The target is the sulfur carrier protein TusA from Gammaproteobacteria.

Target sequence: MLIEADAELDARGLFCPEPVMMLHTKVRELAAGEVLKVSATDPSTQRDIPKFCTFLEHQLLDSSEEDGTYTYFIRKKL

Starting nanobody, numbered sequentially along the chain: EVQLLESGGGEVQPGGSLRLSCAASGFTLGEYYMSWYRQAPGKQREWVSIIFDDGNIEYAESVKGRFTISRDNAKNTLYLQMSSLRAEDTAVYYCARYDSYPDSRGRLRIRAYWGQGTLVTVKP

Co-folded model of the target and the binder:
Amino acid sequence: MLIEADAELDARGLFCPEPVMMLHTKVRELAAGEVLKVSATDPSTQRDIPKFCTFLEHQLLDSSEEDGTYTYFIRKKL
Amino acid sequence: EVQLLESGGGEVQPGGSLRLSCAASGFTLGEYYMSWYRQAPGKQREWVSIIFDDGNIEYAESVKGRFTISRDNAKNTLYLQMSSLRAEDTAVYYCARYDSYPDSRGRLRIRAYWGQGTLVTVKP
């Protein structure tokens, strides 16, 4: 089943802490329950983004990697 | 006027501890993403730690377990408690405040405001 996103954040080519900084800012623009697709290339996001979701109680719907690009789908908490 | 003033640097023996302070003025520190960076001689500036306005904290792997970032919103001051210091921690340490803005194509961009830095020297 494909996950549909309501918004996207492109953090490719950026390094820690910039992807997570942008994620903090972008999620504030979302309505509760909306889904954000995040693209990143910094391997540290594999630790940092799940931690972000746990800390703020957002839902990490999916996490994948292909050819050095990491893709995350995050649902903003209700 | 935005100002960031670092202090607390100095010379320390290996294994020692230091606490850095960053006094902020011209803005409310707790409303921003605040971080520490460092720059060793001959190297590029390196991110050390960040505290977000919601209280989330991240560390670079090289300092995790040895450094602790914190803030005191009443004093409008950011801190970095450093312990178990090593020679490789020798650097000028900078405090930074981040702003985000959309560029001309609507892409999210980050700009940092830097302090003047404080020197930490870990003797060999």

All structures and outcomes here are computed predictions, not measurements.

What happens when p.Asp54Pro puts a proline into the binder's CDR2?

Prediction: The candidate scores far below the starting design, which remains the reference. Asp54 hydrogen-bonds to target His24 and rests against target Leu56. The proline variant cannot be placed reliably, so its contacts are unknown; losing the polar group or constraining the loop could be responsible.

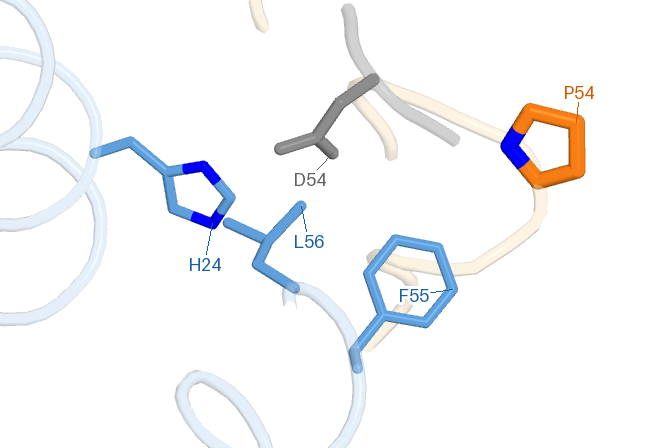
p.Asp54Pro is overlaid on the earlier pose, with the old side chain gray, the new one orange, and target His24, Phe55 and Leu56 blue. In every panel, a dashed line is a polar contact in that particular model; the text follows the consensus of the predictions, so the two can differ.

How does p.Asn56Phe, also in CDR2, compare with the reference?

Prediction: It outperforms it by a wide margin in silico and becomes the reference. Asn56 touches only target Phe55, whereas the ring reaches target Val20, His24, Lys51, Phe52 and Phe55. Covering this largely nonpolar helical surface probably drives the gain. Binder Asp54 also picks up a salt bridge to target Arg28.

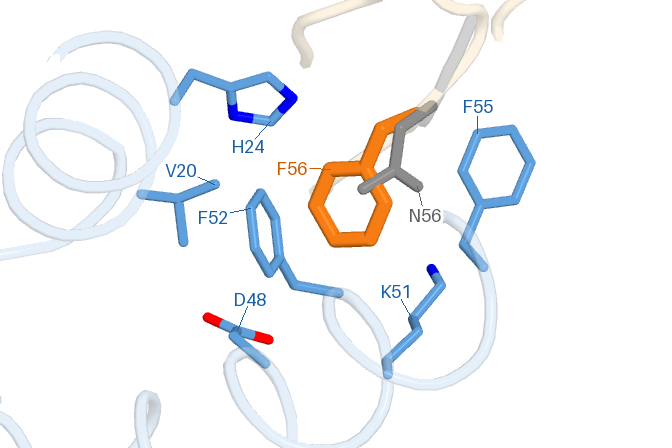
p.Asn56Phe is shown among target Val20, His24, Lys51, Phe52 and Phe55.

What follows from shrinking a CDR2 aromatic with p.Phe52Val?

Prediction: Predicted affinity decreases, and the edit is dropped. The binder's Phe52 spans target Val20, Met21 and His24, but valine reaches only His24. Although still hydrophobic, it seems too short to cover this stretch of helix.

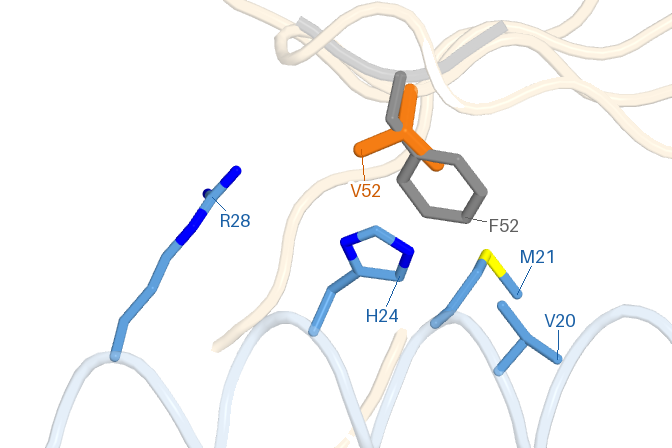
p.Phe52Val is shown beside target Val20, Met21, His24 and Arg28.

What does p.Pro102Phe do in CDR3?

Prediction: The candidate scores about level with the reference and is not kept. Pro102 has no consistent contact, while phenylalanine lies against target Glu29. A nonpolar ring presumably gains little from this charged neighbour.

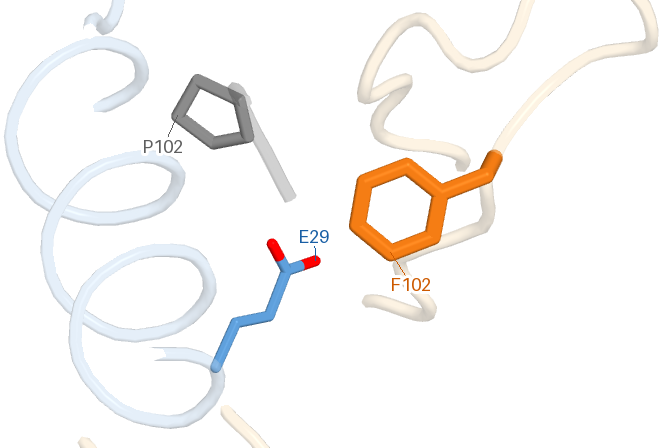
p.Pro102Phe is shown near target Glu29, with the old binder overlaid on the new pose.

How does the CDR2 edit p.Ile57Pro fare?

Prediction: It is far inferior by the score, so Ile57 stays. The isoleucine's backbone hydrogen-bonds to target Lys51, which proline only grazes. The salt bridge from binder Asp54 to target Arg28 also disappears, suggesting that proline's restricted geometry disturbs the surrounding backbone.

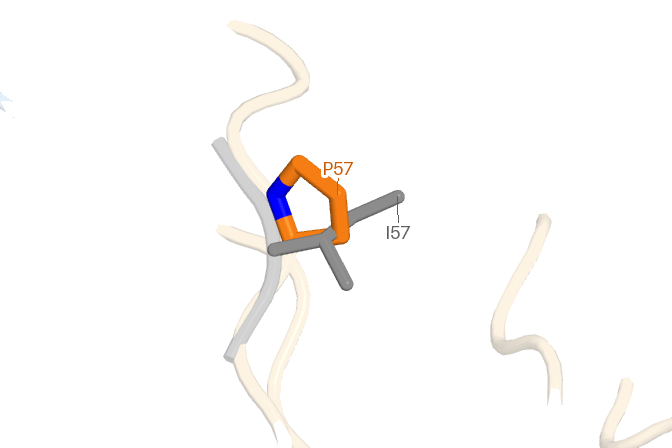
p.Ile57Pro is shown with no target residue close enough to draw.

What comes of replacing a CDR2 acid through p.Glu58Leu?

Prediction: Predicted affinity increases greatly, making this candidate the reference. Glu58 sits against target Asp48, putting two negative charges together. Leucine keeps that contact without the charge and also meets target Val20, so relief of repulsion and added nonpolar packing are both plausible causes. Neighbouring contacts shift too: binder Tyr33 gains a hydrogen bond to target His24, while binder Phe56 loses touch with target Val20 and His24.

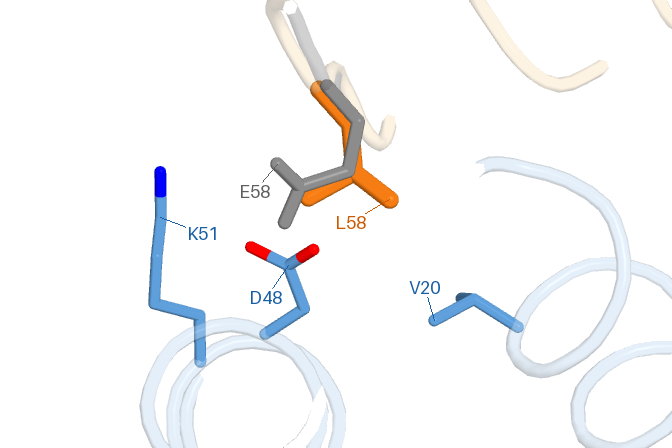
p.Glu58Leu is shown with target Val20, Asp48 and Lys51.

What is the effect of removing a CDR1 hydroxyl with p.Tyr33Phe?

Prediction: Predicted affinity is essentially unchanged, and the reference keeps tyrosine. Either ring lies against target Met21 and His24, but phenylalanine gives up hydrogen bonds to target His24 and Thr25. These bonds may be worth little, or new packing by binder Phe56 and Leu108 may offset their loss.

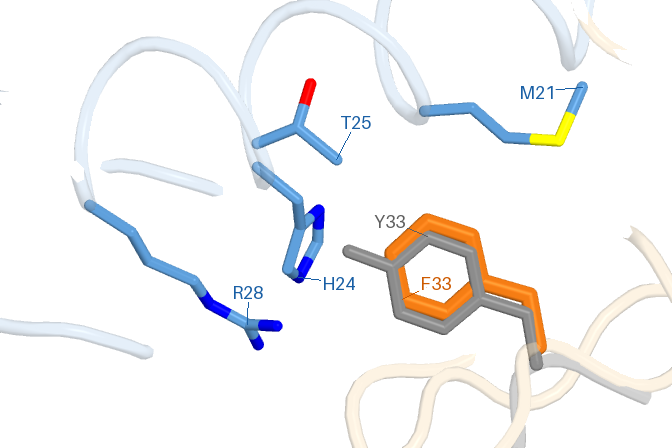
p.Tyr33Phe is shown with target Met21, His24, Thr25 and Arg28.

Where does the CDR3 edit p.Tyr101Ile rank?

Prediction: It roughly ties with the reference in silico and is set aside. Neither side chain holds a lasting contact with the target, which probably explains the indifference despite small shifts elsewhere.

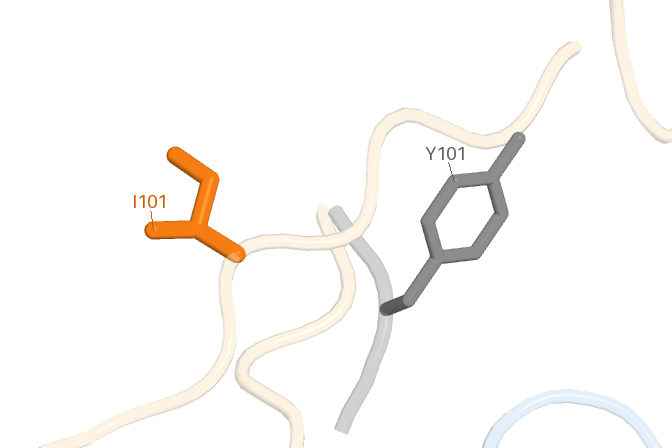
p.Tyr101Ile is shown with the old binder overlaid on the new pose and no target residue near enough to draw.

What if p.Phe56Ile exchanges a CDR2 ring for a branched side chain?

Prediction: The candidate underperforms heavily in silico, so Phe56 stays. Isoleucine still touches target Phe52 and Phe55 but trades target Lys51 for Leu56. A backbone hydrogen bond from binder Ile57 to target Lys51 does not make up the difference. The broad, flat ring appears to fit this surface better.

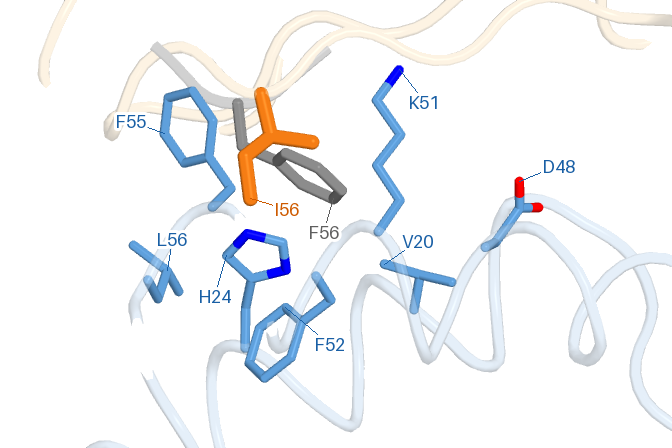
p.Phe56Ile is shown near target Lys51, Phe52, Phe55 and Leu56.

How does the design respond to p.Tyr98Leu in CDR3?

Prediction: The candidate scores above the reference and replaces it. Both residues contact target Met21, so that contact alone does not explain the gain. Elsewhere, binder Ser100 now hydrogen-bonds to and touches target Thr25, and binder Leu108 exchanges target Met21 for Thr25. The smaller residue may let CDR3 settle more favourably against the helix.

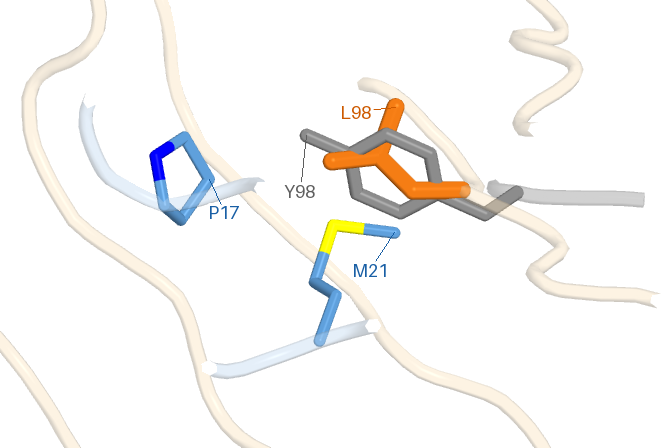
p.Tyr98Leu is shown beside target Pro17 and Met21.

What results when p.Asp54Asn turns a CDR2 acid into an amide?

Prediction: Predicted affinity decreases, and aspartate is retained. Asparagine preserves the hydrogen bond to target His24 but no longer packs against it, and binder Tyr33 loses its own His24 contacts. The negative charge may matter near target His24 and Arg28, although Asp54 forms no salt bridge in this reference.

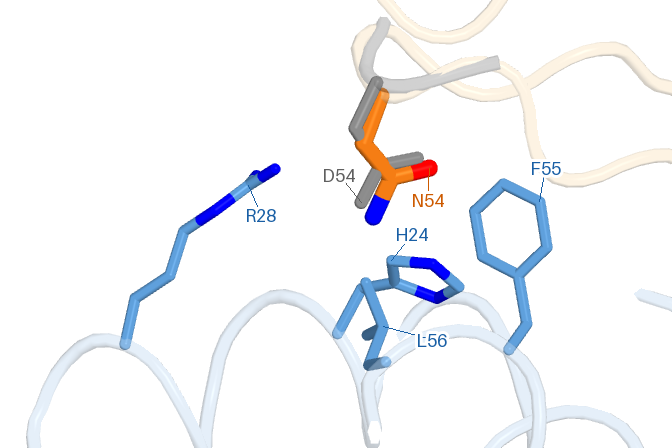
p.Asp54Asn is shown with target His24, Arg28, Phe55 and Leu56.

What about lengthening the neighbouring acid with p.Asp53Glu?

Prediction: This candidate is inferior by the score and is discarded. Both acids form a salt bridge with target Arg28. With glutamate, however, target His24 loses its hydrogen bond to binder Tyr33 and its packing with binder Asp54. Accommodating the extra methylene may displace these neighbours.

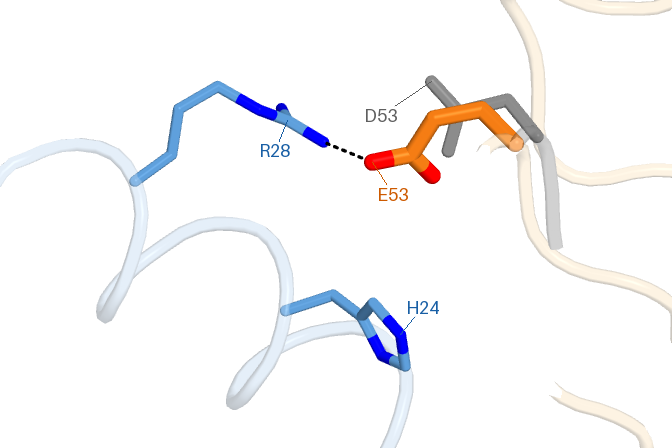
p.Asp53Glu is shown beside target His24 and Arg28.

How does an aromatic ring at the CDR2 site of p.Leu58Phe perform?

Prediction: The candidate scores far below the reference, which keeps Leu58. Phenylalanine retains the contacts with target Val20 and Asp48 and adds the target loop residues Cys16 and Pro17. The added contacts do not account for the drop, though the ring might crowd a patch already covered by binder Trp47 and Ile50.

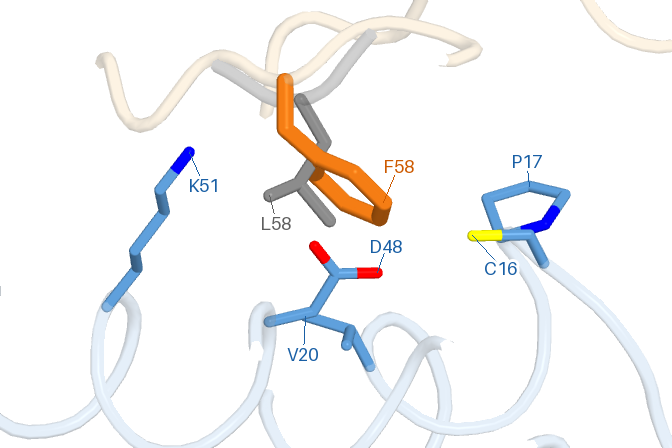
p.Leu58Phe is shown among target Cys16, Pro17, Val20, Asp48 and Lys51.

What does p.Asp54Phe bring to CDR2?

Prediction: It underperforms in silico and is not carried forward. The ring touches target His24, Phe52, Phe55 and Leu56 but cannot make aspartate's hydrogen bond to His24. Binder Tyr33 also loses its hydrogen bonds, and binder Phe52 leaves target His24. Wider nonpolar contact apparently fails to repay the disruption around that histidine.

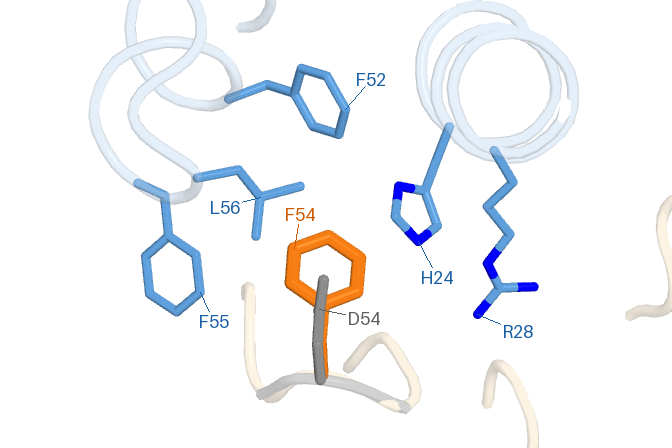
p.Asp54Phe is shown with target His24, Arg28, Phe52, Phe55 and Leu56.

What happens when p.Ile110Val trims a CDR3 side chain?

Prediction: The two designs are comparable by the score, and Ile110 stays. Valine keeps target Glu18 and Met21 but loses Met22. That contact seems dispensable, perhaps because binder Leu108 also covers this methionine.

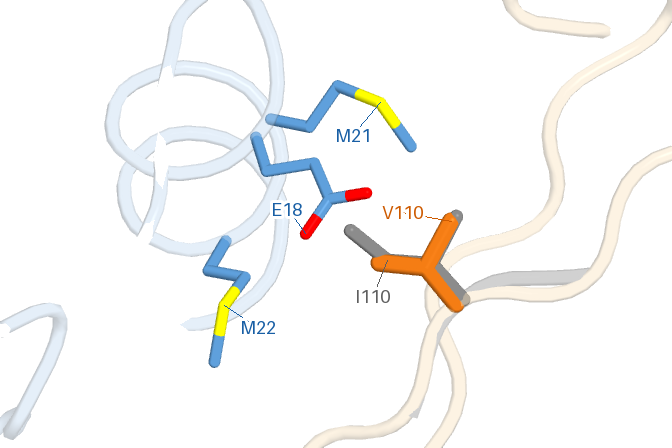
p.Ile110Val is shown beside target Glu18, Met21 and Met22.

How does p.Phe56Ile fare now that the reference carries Leu98?

Prediction: It scores below the reference and is again dropped. As before, isoleucine touches target Phe52, Phe55 and Leu56 while giving up Lys51. The preference for the ring thus persists after the change in CDR3.

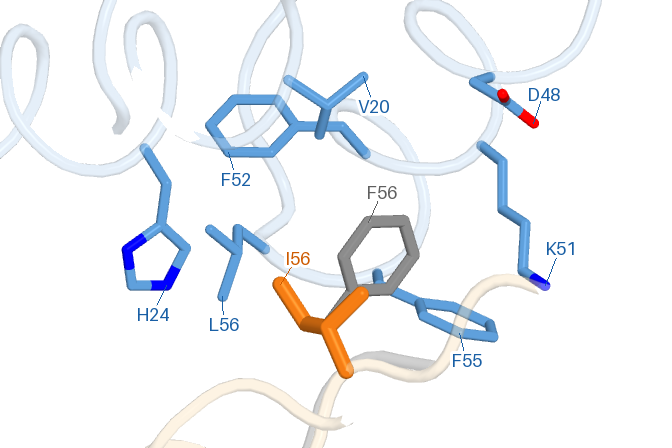
p.Phe56Ile is shown among target Val20, His24, Lys51, Phe52, Phe55 and Leu56.

Where does p.Phe56Val, at the same position, stand?

Prediction: Predicted affinity decreases, leaving the reference in place. Valine contacts target Phe55 and Leu56 but misses target Lys51 and Phe52. Like isoleucine, it probably lacks the reach and flat face of phenylalanine.

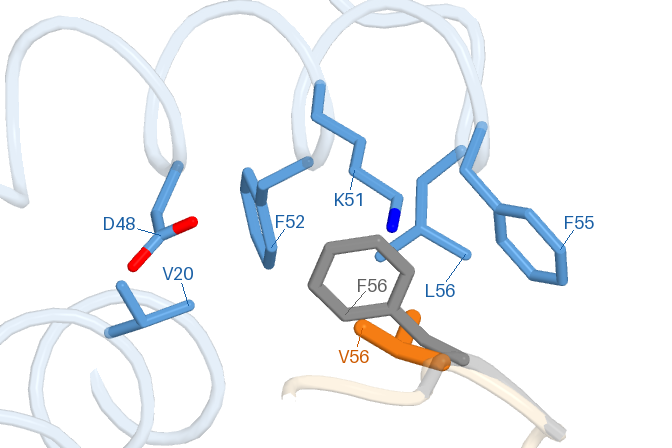
p.Phe56Val is shown near target Lys51, Phe52, Phe55 and Leu56.

What does p.Tyr33Phe do in a binder that has Leu98?

Prediction: It performs on a par with the reference in silico and is not adopted. The ring stays against target Met21 and His24 while the hydrogen bonds to target His24 and Thr25 vanish. Nearby packing rearranges, and the hydroxyl again appears to offer little net benefit.

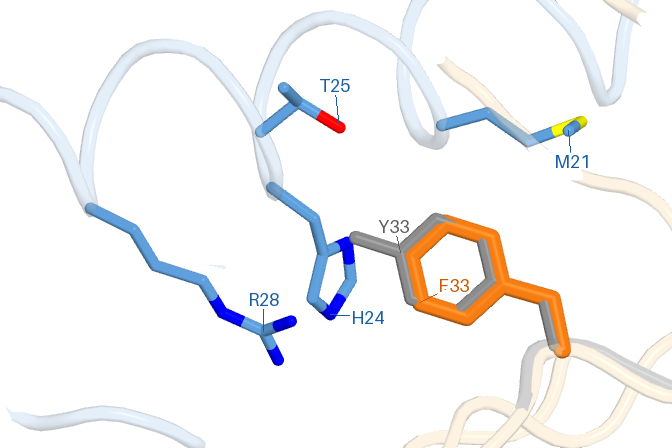
p.Tyr33Phe is shown beside target Met21, His24, Thr25 and Arg28.

The best design overall is p.Asn56Phe + p.Glu58Leu + p.Tyr98Leu. It scores far above the start, and its interface is predicted with confidence.

Final sequence: EVQLLESGGGEVQPGGSLRLSCAASGFTLGEYYMSWYRQAPGKQREWVSIIFDDGFILYAESVKGRFTISRDNAKNTLYLQMSSLRAEDTAVYYCARLDSYPDSRGRLRIRAYWGQGTLVTVKP

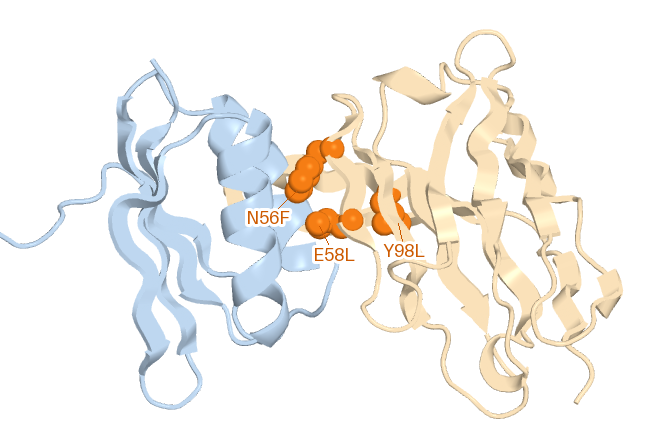
The final complex is shown with the target pale blue, the binder pale orange, and side chains that differ from the start as orange spheres.

Against TusA, the predictions favour a binder whose CDR2 covers the target's helical surface with well-fitted nonpolar side chains. They prefer phenylalanine at binder position 52, across target Val20, Met21 and His24, and at position 56, against target Lys51, Phe52 and Phe55. Beside target Asp48, binder position 58 does better with leucine than with an acid or a ring. At the polar edge formed by target His24 and Arg28, aspartate is preferred at binder positions 53 and 54. In CDR3, leucine is favoured at 98, next to target Met21, while CDR1 position 33 accepts tyrosine or phenylalanine.

The edits tried at binder positions 101, 102 and 110 make little difference. The predictions disfavour proline at 54 or 57, smaller branched residues at 52 or 56, a longer acid at 53, asparagine at 54, and phenylalanine at 54 or 58, even though those rings touch more of the target.